# Designing a nanobody against a sigma-70 region 4 protein

The target is an RNA polymerase sigma factor 70 region 4 type 2 domain-containing protein from Erysipelotrichales.

Target sequence: MEWREEKILVKGIFEEKRSLDGIILLFRNIDQKTLLNSQIALIERHKNLEIIIETCLSALGKQEQKIIKLSYNEGLTNYNLSEALNISERSVATYKRDATIKFAKMIKIFLGLLD

Starting nanobody, numbered sequentially along the chain: EVQLLESGGGEVQPGGSLRLSCAASGFPISKYPMSWYRQAPGKQREWVSVINKKGQIGYAESVKGRFTISRDNAKNTLYLQMSSLRAEDTAVYYCARIQLLSSGGPLFSWGQGTLVTVKP

Structure prediction before any mutation:
């Protein structure tokens, strides 16, 4: 509950990134000289979103990075994470909350949104 | 026109220090998130540090405690003080301005970079 705003922000960023992943795969076999301006804009948007995600991840420890990627990019449940990381579901819940708050704070600092 | 000019790179021994500068023109650095990135040969560009318009600062975990970002708004210049340098810090260092566009994601403006070499 205390981190609901942070969770929504992080979830939204990864949802847009995954949507763009799917879209730009359709462009990979197209000659770059024949791409439409709208297709080029989507490629640039995807590239910049990847930079922001990697930037904010690099402020976190390696286990925190794994938790963020597995939770929000791969969609793993807390049970799945507990098995992948060999820790309890309670520990996963704590680590996921703390990593999400840290990641959201970095997004806000980088975009100038933190009060 | 937006321009970012990095300087201060060079060769240094392990454990040494360098101070990088990024002279900005065409915009006030006080109004945008300003950042340092680096790119080692054969690797992807990676983030180093950021300072936003409110003066809030972030660092990549790999440089925390060794590097200090700062700015001088009167000189319109961004700085990176690097200390306790290691061989893995060898890279071209880039200054970046980040702008959030209302109709899209962030827009990056990059400098040309300055080379830092930490001898093995």
């Amino acid at each position: 509950m205390e981190w609901r705003e942070e969770k929504i922000l992080v979830k939204g960023i990864f949802e847009e990134k995954r949507s763009l992943d799917g879209i730009i795969l359709l462009f990979r076999n197209i000659d770059q000289k024949t791409l439409l301006n709208s297709q080029i804009a989507l490629i640039e948007r995807h590239k910049n979103l990847e930079i922001i995600i990697e930037t904010c991840l690099s402020a976190l420890g390696k286990q925190e990075q794994k938790i963020i990627k597995l939770s929000y990019n791969e969609g793993l449940t807390n049970y799945n994470l507990s098995e992948a990381l060999n820790i309890s579901e309670r520990s996963v819940a704590t680590y996921k909350r703390d990593a999400t708050i840290k990641f959201a704070k970095m997004i806000k600092i980088f975009l100038g949104l933190l009060d | 026109e937006v321009q970012l000019l990095e300087s201060g790179g060079g060769e240094v021994q392990p454990g040494g220090s360098l101070r990088l500068s990024c002279a900005a023109s065409g915009f006030p650095i006080s109004k945008y998130p300003m950042s340092w990135y680096r790119q080692a040969p054969g690797k992807q560009r990676e983030w180093v540090s950021v300072i936003n318009k409110k003066g809030q600062i972030g660092y990549a975990e790999s440089v925390k405690g060794r590097f200090t970002i700062s700015r001088d708004n009167a000189k319109n210049t961004l700085y990176l003080q690097m200390s306790s340098l290691r061989a893995e810090d060898t890279a071209v260092y880039y200054c970046a301005r980040i702008q959030l566009l209302s109709s899209g994601g962030p827009l990056f403006s990059w400098g040309q970079g300055t080379l830092v070499t930490v001898k093995p």

All structures and outcomes here are computed predictions, not laboratory measurements.

## CDR2 and CDR1 at the target's C-terminal end

Binder Gln56 rests against target Leu114. Is the Q56S candidate predicted to outperform the starting design, which serves as the template? No, it performs on par, and the template stays. The binder shifts, and Ser56 only grazes target Leu113. Contacts elsewhere grow around target Leu113 and Leu114 and shrink at Ala59, Met106 and Phe110, perhaps canceling out.

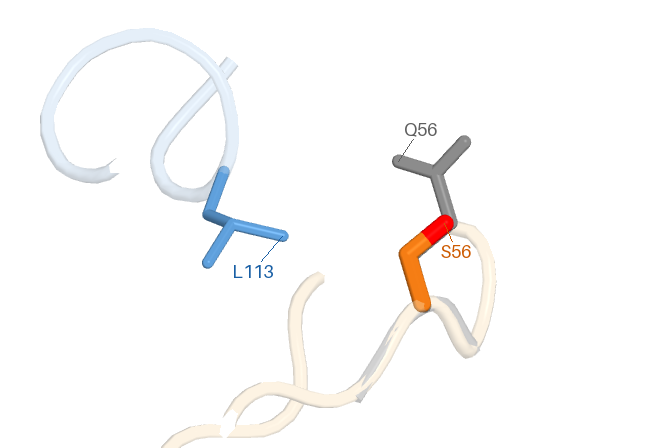
Q56S near target Leu113, with the old binder laid onto the new pose, the old side chain gray, the new one orange and the target blue. Throughout, dashed lines are the polar contacts of just the one model drawn; some don't hold up in repeat predictions, and the text doesn't count them.

Binder Tyr59 just brushes target Ala59. Is Y59F likely to make the binder stickier? No, binding is likely unchanged, so tyrosine stays. Phenylalanine makes the same faint contact, suggesting that the hydroxyl matters little, although some packing elsewhere on target Ile109 and Asn48 is lost.

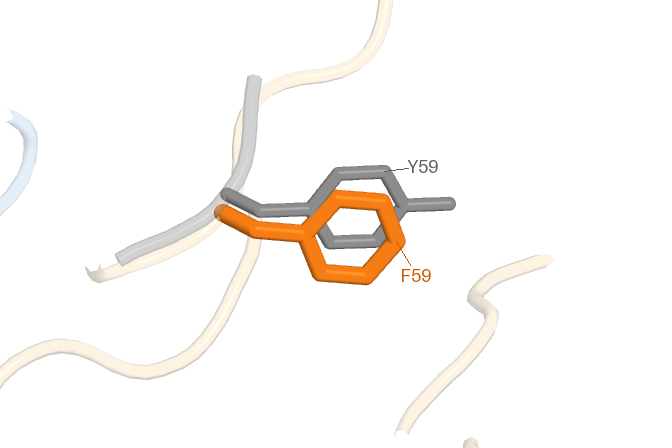
Y59F, with no target residue close enough to be drawn.

Binder Ile57 hardly reaches target Ile109. With I57F, would the complex be more or less stable? It is predicted to be about equally stable, and the mutation is dropped. The ring also only skims Ile109, so it probably buries little extra surface.

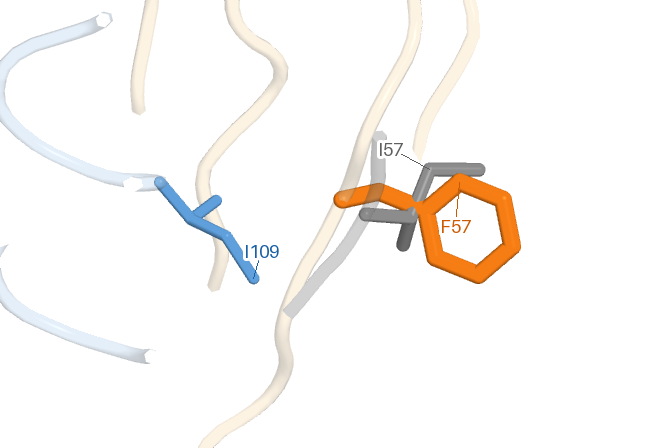
I57F beside target Ile109.

Is the interaction likely to be reinforced by I57Y, which replaces the same glancing isoleucine? No, it is likely left as is, and Ile57 remains. Tyrosine barely meets target Ile109 either, so this position seems too peripheral for a ring to help.

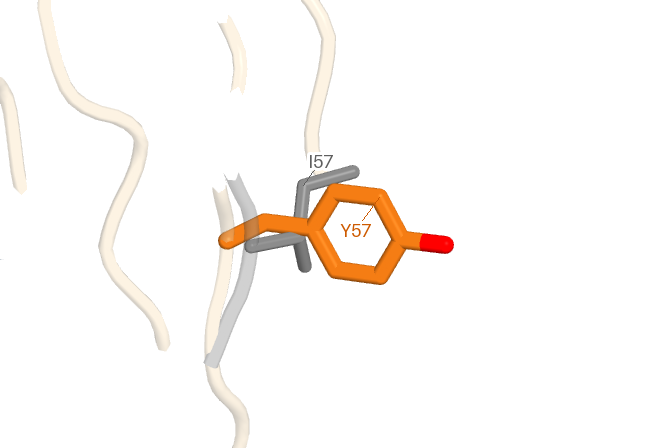
I57Y, with no target residue near enough to show.

In CDR1, binder Pro33 lies against target Phe110. Does P33Y raise, lower or preserve binding? It lowers predicted binding and is discarded. The candidate cannot be placed reliably on the target, so no contacts explain the loss, though tyrosine may be too bulky here.

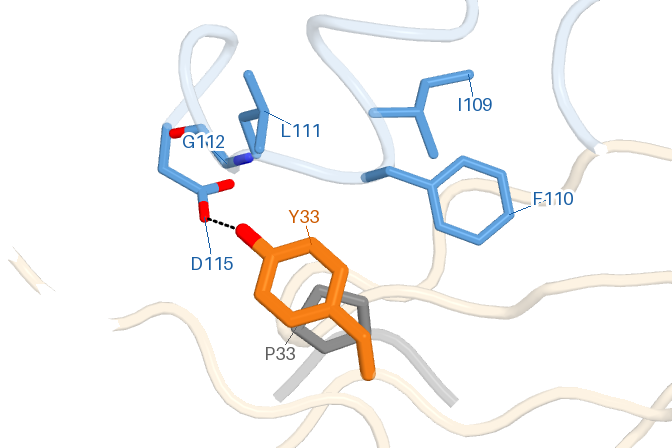
P33Y with target Ile109, Phe110, Leu111, Gly112 and Asp115.

Binder Lys54 forms a salt bridge with target Asp115 and a hydrogen bond to the backbone of target Leu114. Does K54R outperform the template? No, predicted binding is on par, and lysine stays. Arginine holds no lasting contact, which suggests that these links to the tip of the target chain add little.

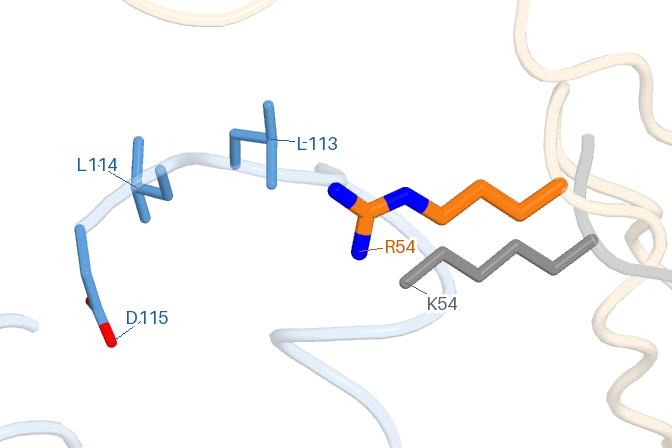
K54R with target Leu113, Leu114 and Asp115.

## CDR3 against the target's helices

Binder Leu100 leans on target Leu111. Is L100Y likely to make the binder stickier? Yes, it is likely stickier, and this candidate becomes the template. Tyr100 keeps the same partner, while binder Asn52 loses its packing against target Ile109. The ring may cover Leu111 better, but the contacts alone do not explain the gain.

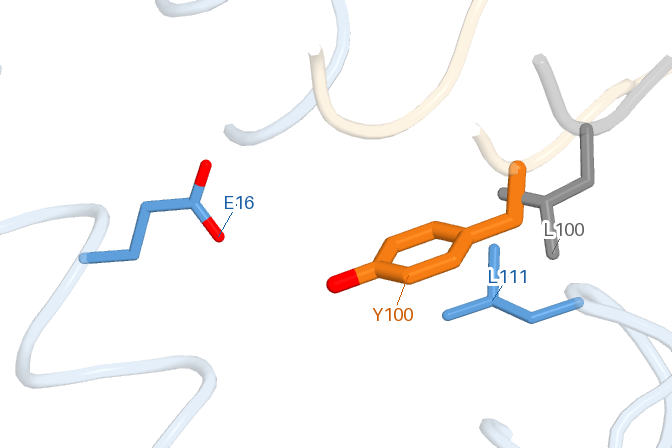
L100Y with target Glu16 and Leu111.

Binder Ile98 touches target Phe110. If I98F went in, would the complex be more or less stable? It is predicted to be far more stable, and I98F joins L100Y in the template. Phe98 reaches both Ile52 and Phe110 of the target, probably filling a hydrophobic gap between two helices. In CDR2, Asn52 again packs against target Ile109, while Lys54 and Gln56 gain hydrogen bonds to the target backbone at Gly112 and Leu114, respectively.

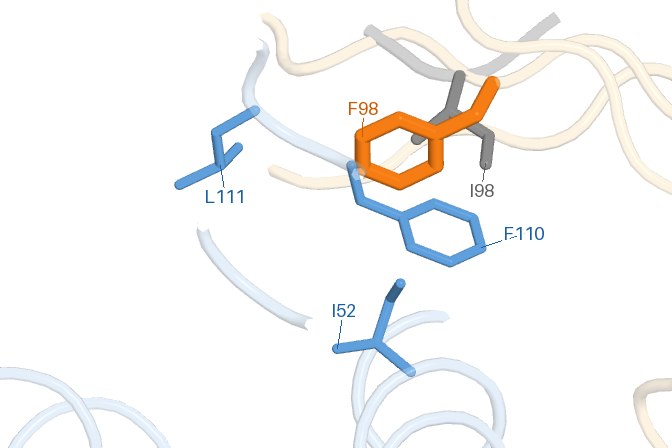
I98F with target Ile52, Phe110 and Leu111.

## Around target Phe110 and out to the rim

In CDR2, binder Val50 sits against target Phe110. Is V50W likely to reinforce the interaction? No, it is predicted to undermine it severely, so valine stays. Tryptophan touches target Ile109 as well as Phe110, but binder Pro33 and Asn52 lose packing and Lys54 loses its bond to target Gly112. The large ring probably crowds its neighbors.

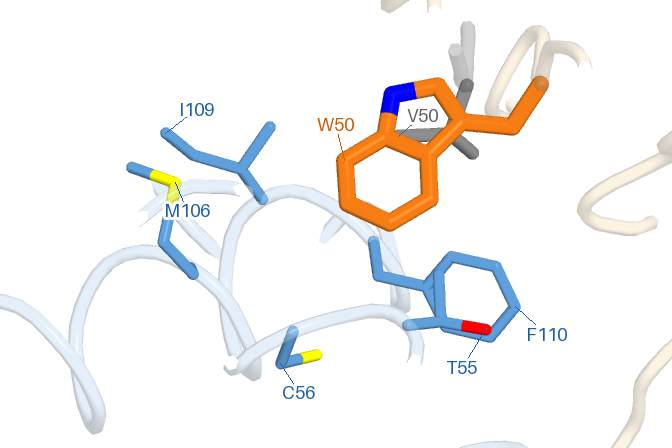
V50W with target Thr55, Cys56, Met106, Ile109 and Phe110.

Binder Gln56 now both touches target Leu114 and hydrogen-bonds to its backbone. On this template, does Q56S raise, lower or preserve binding? It preserves predicted binding and is not adopted. Serine only brushes target Ile109, Leu114 and Asp115. New packing by binder Val50 and Lys54, on target Ile109 and Gly112 respectively, may compensate.

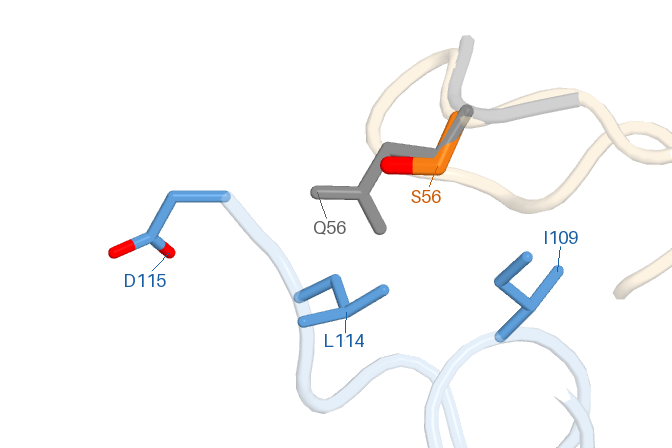
Q56S with target Ile109, Leu114 and Asp115.

In CDR3, binder Pro106 nestles against target Asn48 and Leu49, and its backbone hydrogen-bonds to Asn48. Does P106H outperform the template? No, it is predicted to underperform, and proline remains. His106 keeps the backbone bond but packs against target Ile52 instead. Proline's rigid ring may hold the loop in a better-fitting shape.

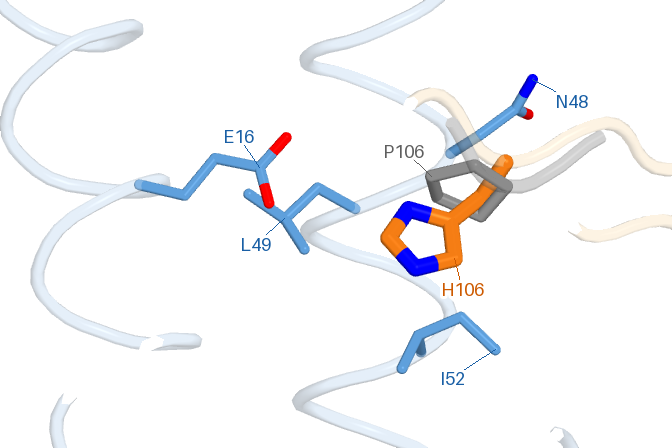
P106H with target Glu16, Asn48, Leu49 and Ile52.

Is V50M, which replaces the binder valine resting on target Phe110, likely to make the binder stickier? No, it is likely less sticky, and the template stands. Methionine still meets Phe110, and binder Lys53 gains a salt bridge to target Asp115, but the bonds from binder Lys54 and Gln56 to target Gly112 and Leu114 disappear. The longer side chain may nudge CDR2 out of position.

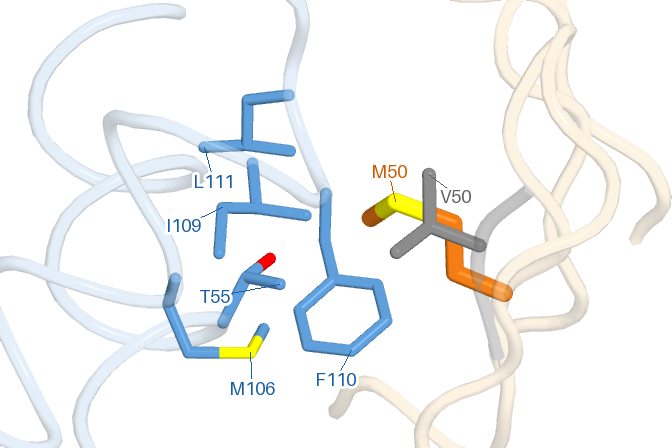
V50M with target Thr55, Met106, Ile109, Phe110 and Leu111.

Binder Pro33 still lies against target Phe110. Would P33T make the complex more or less stable? The prediction is more stable, and P33T enters the template. Threonine keeps the packing and adds a hydrogen bond to the Phe110 backbone, while binder Phe108 now reaches that residue too. Threonine can donate a hydrogen bond, unlike proline, and is much smaller than tyrosine, which probably explains its fit.

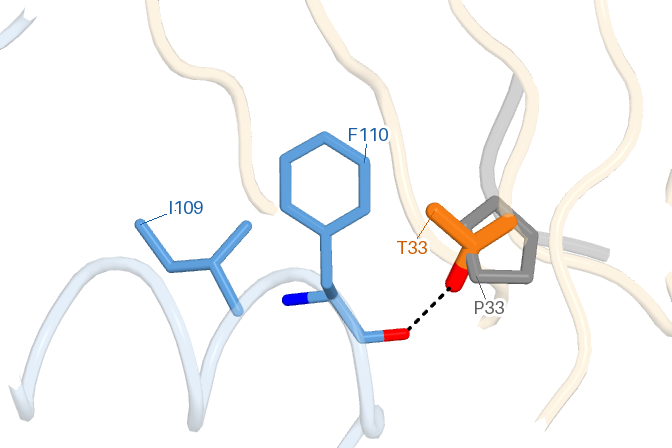
P33T with target Ile109 and Phe110.

## The target surface from Asn48 across to Ile109

In CDR3, binder Phe108 spans target Asn48, Ile51, Ile52 and Phe110. Is F108I likely to reinforce the interaction? No, predicted binding falls sharply, and phenylalanine stays. Isoleucine reaches only Asn48 and Ile51, and CDR2 loses hydrogen bonds to the target's tail. Hydrophobicity alone seems insufficient without the ring's reach across both helices.

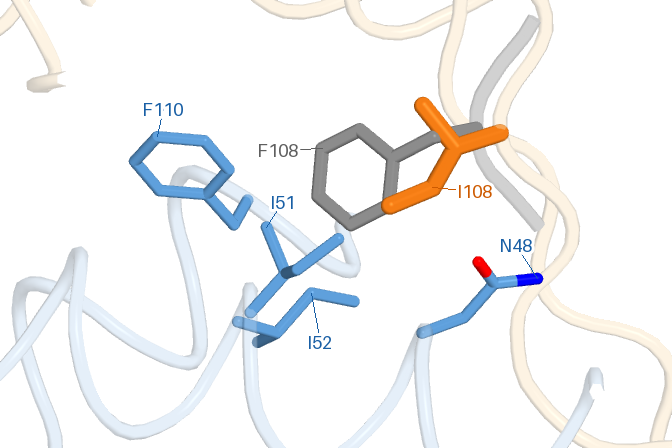
F108I with target Asn48, Ile51, Ile52 and Phe110.

Binder Phe98 now contacts target Ile52, Phe110 and Leu111. Does F98Q raise, lower or preserve binding? It greatly lowers predicted binding and is discarded. Glutamine touches Phe110 and hydrogen-bonds to its backbone but gives up the other two partners, and CDR2 again loses bonds to the tail. A polar link apparently cannot replace the ring's hydrophobic packing.

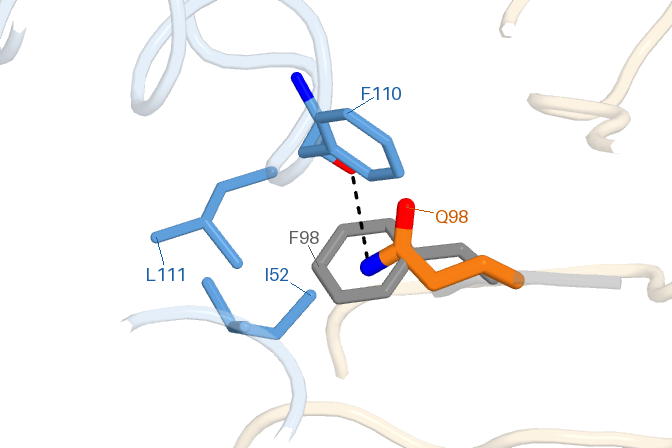
F98Q with target Ile52, Phe110 and Leu111.

Binder Asn52 hydrogen-bonds to the backbone of target Ile109. Does N52L outperform the template? No, it is predicted to do far worse, so asparagine remains. No dependable bound arrangement emerges, leaving the cause uncertain. Leucine is similar in size but its side chain cannot hydrogen-bond, which suggests that this bond is an anchor.

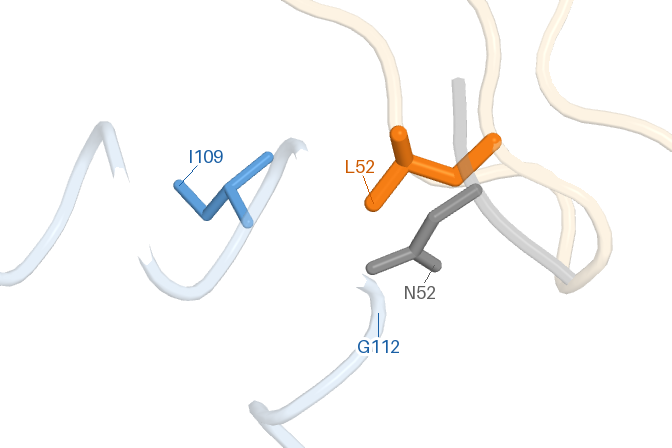
N52L with target Ile109 and Gly112.

Binder Val50 still rests on target Phe110. Is V50Y likely to make the binder stickier? No, it is likely far less sticky, and the template stands. Tyrosine contacts target Met106, Ile109 and Phe110, but binder Trp47 and Gln56 lose their packing on target Phe110 and Leu114, respectively. As with tryptophan and methionine, extra bulk seems to displace useful contacts.

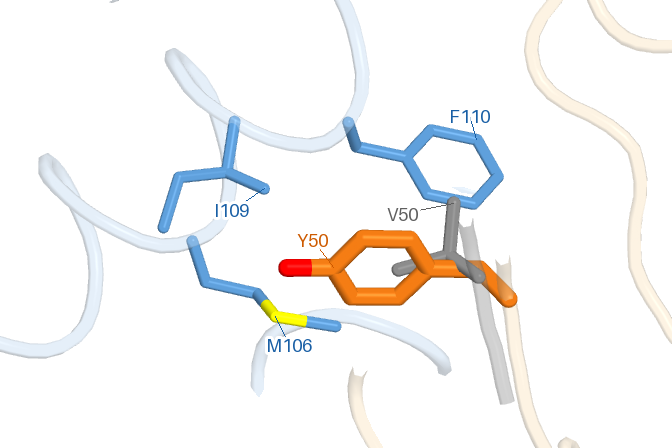
V50Y with target Met106, Ile109 and Phe110.

## The whole interface

The best design carries L100Y+I98F+P33T. It is predicted to bind far better than the starting nanobody, and its interface is modeled with confidence.

Final sequence: EVQLLESGGGEVQPGGSLRLSCAASGFPISKYTMSWYRQAPGKQREWVSVINKKGQIGYAESVKGRFTISRDNAKNTLYLQMSSLRAEDTAVYYCARFQYLSSGGPLFSWGQGTLVTVKP

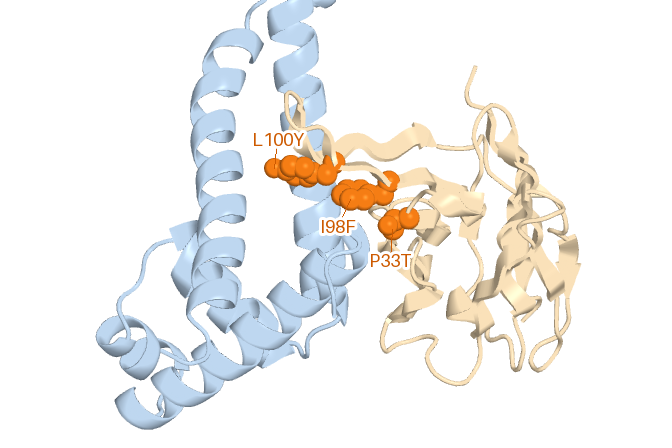
The final complex, with the target pale blue, the binder pale orange and the mutated side chains as orange spheres.

The predictions favor a binder that surrounds target Phe110 and bridges to the helix carrying Ile51 and Ile52. Phenylalanines at binder positions 98 and 108 span those helices, and Tyr100 covers target Leu111. Framework Tyr37, Trp47 and Trp110 extend the aromatic surface, though none was varied.

They also favor compact polar side chains that reach the target backbone: binder Thr33 at target Phe110 and binder Asn52 at target Ile109. Binder position 50 does best with the small valine, and position 106 prefers proline to histidine. The mutations tried at binder positions 54, 56, 57 and 59 make little predicted difference.

On the binder, the predictions argue against added bulk at 50, a large ring at 33, loss of the rings at 98 and 108, and a nonpolar side chain at 52.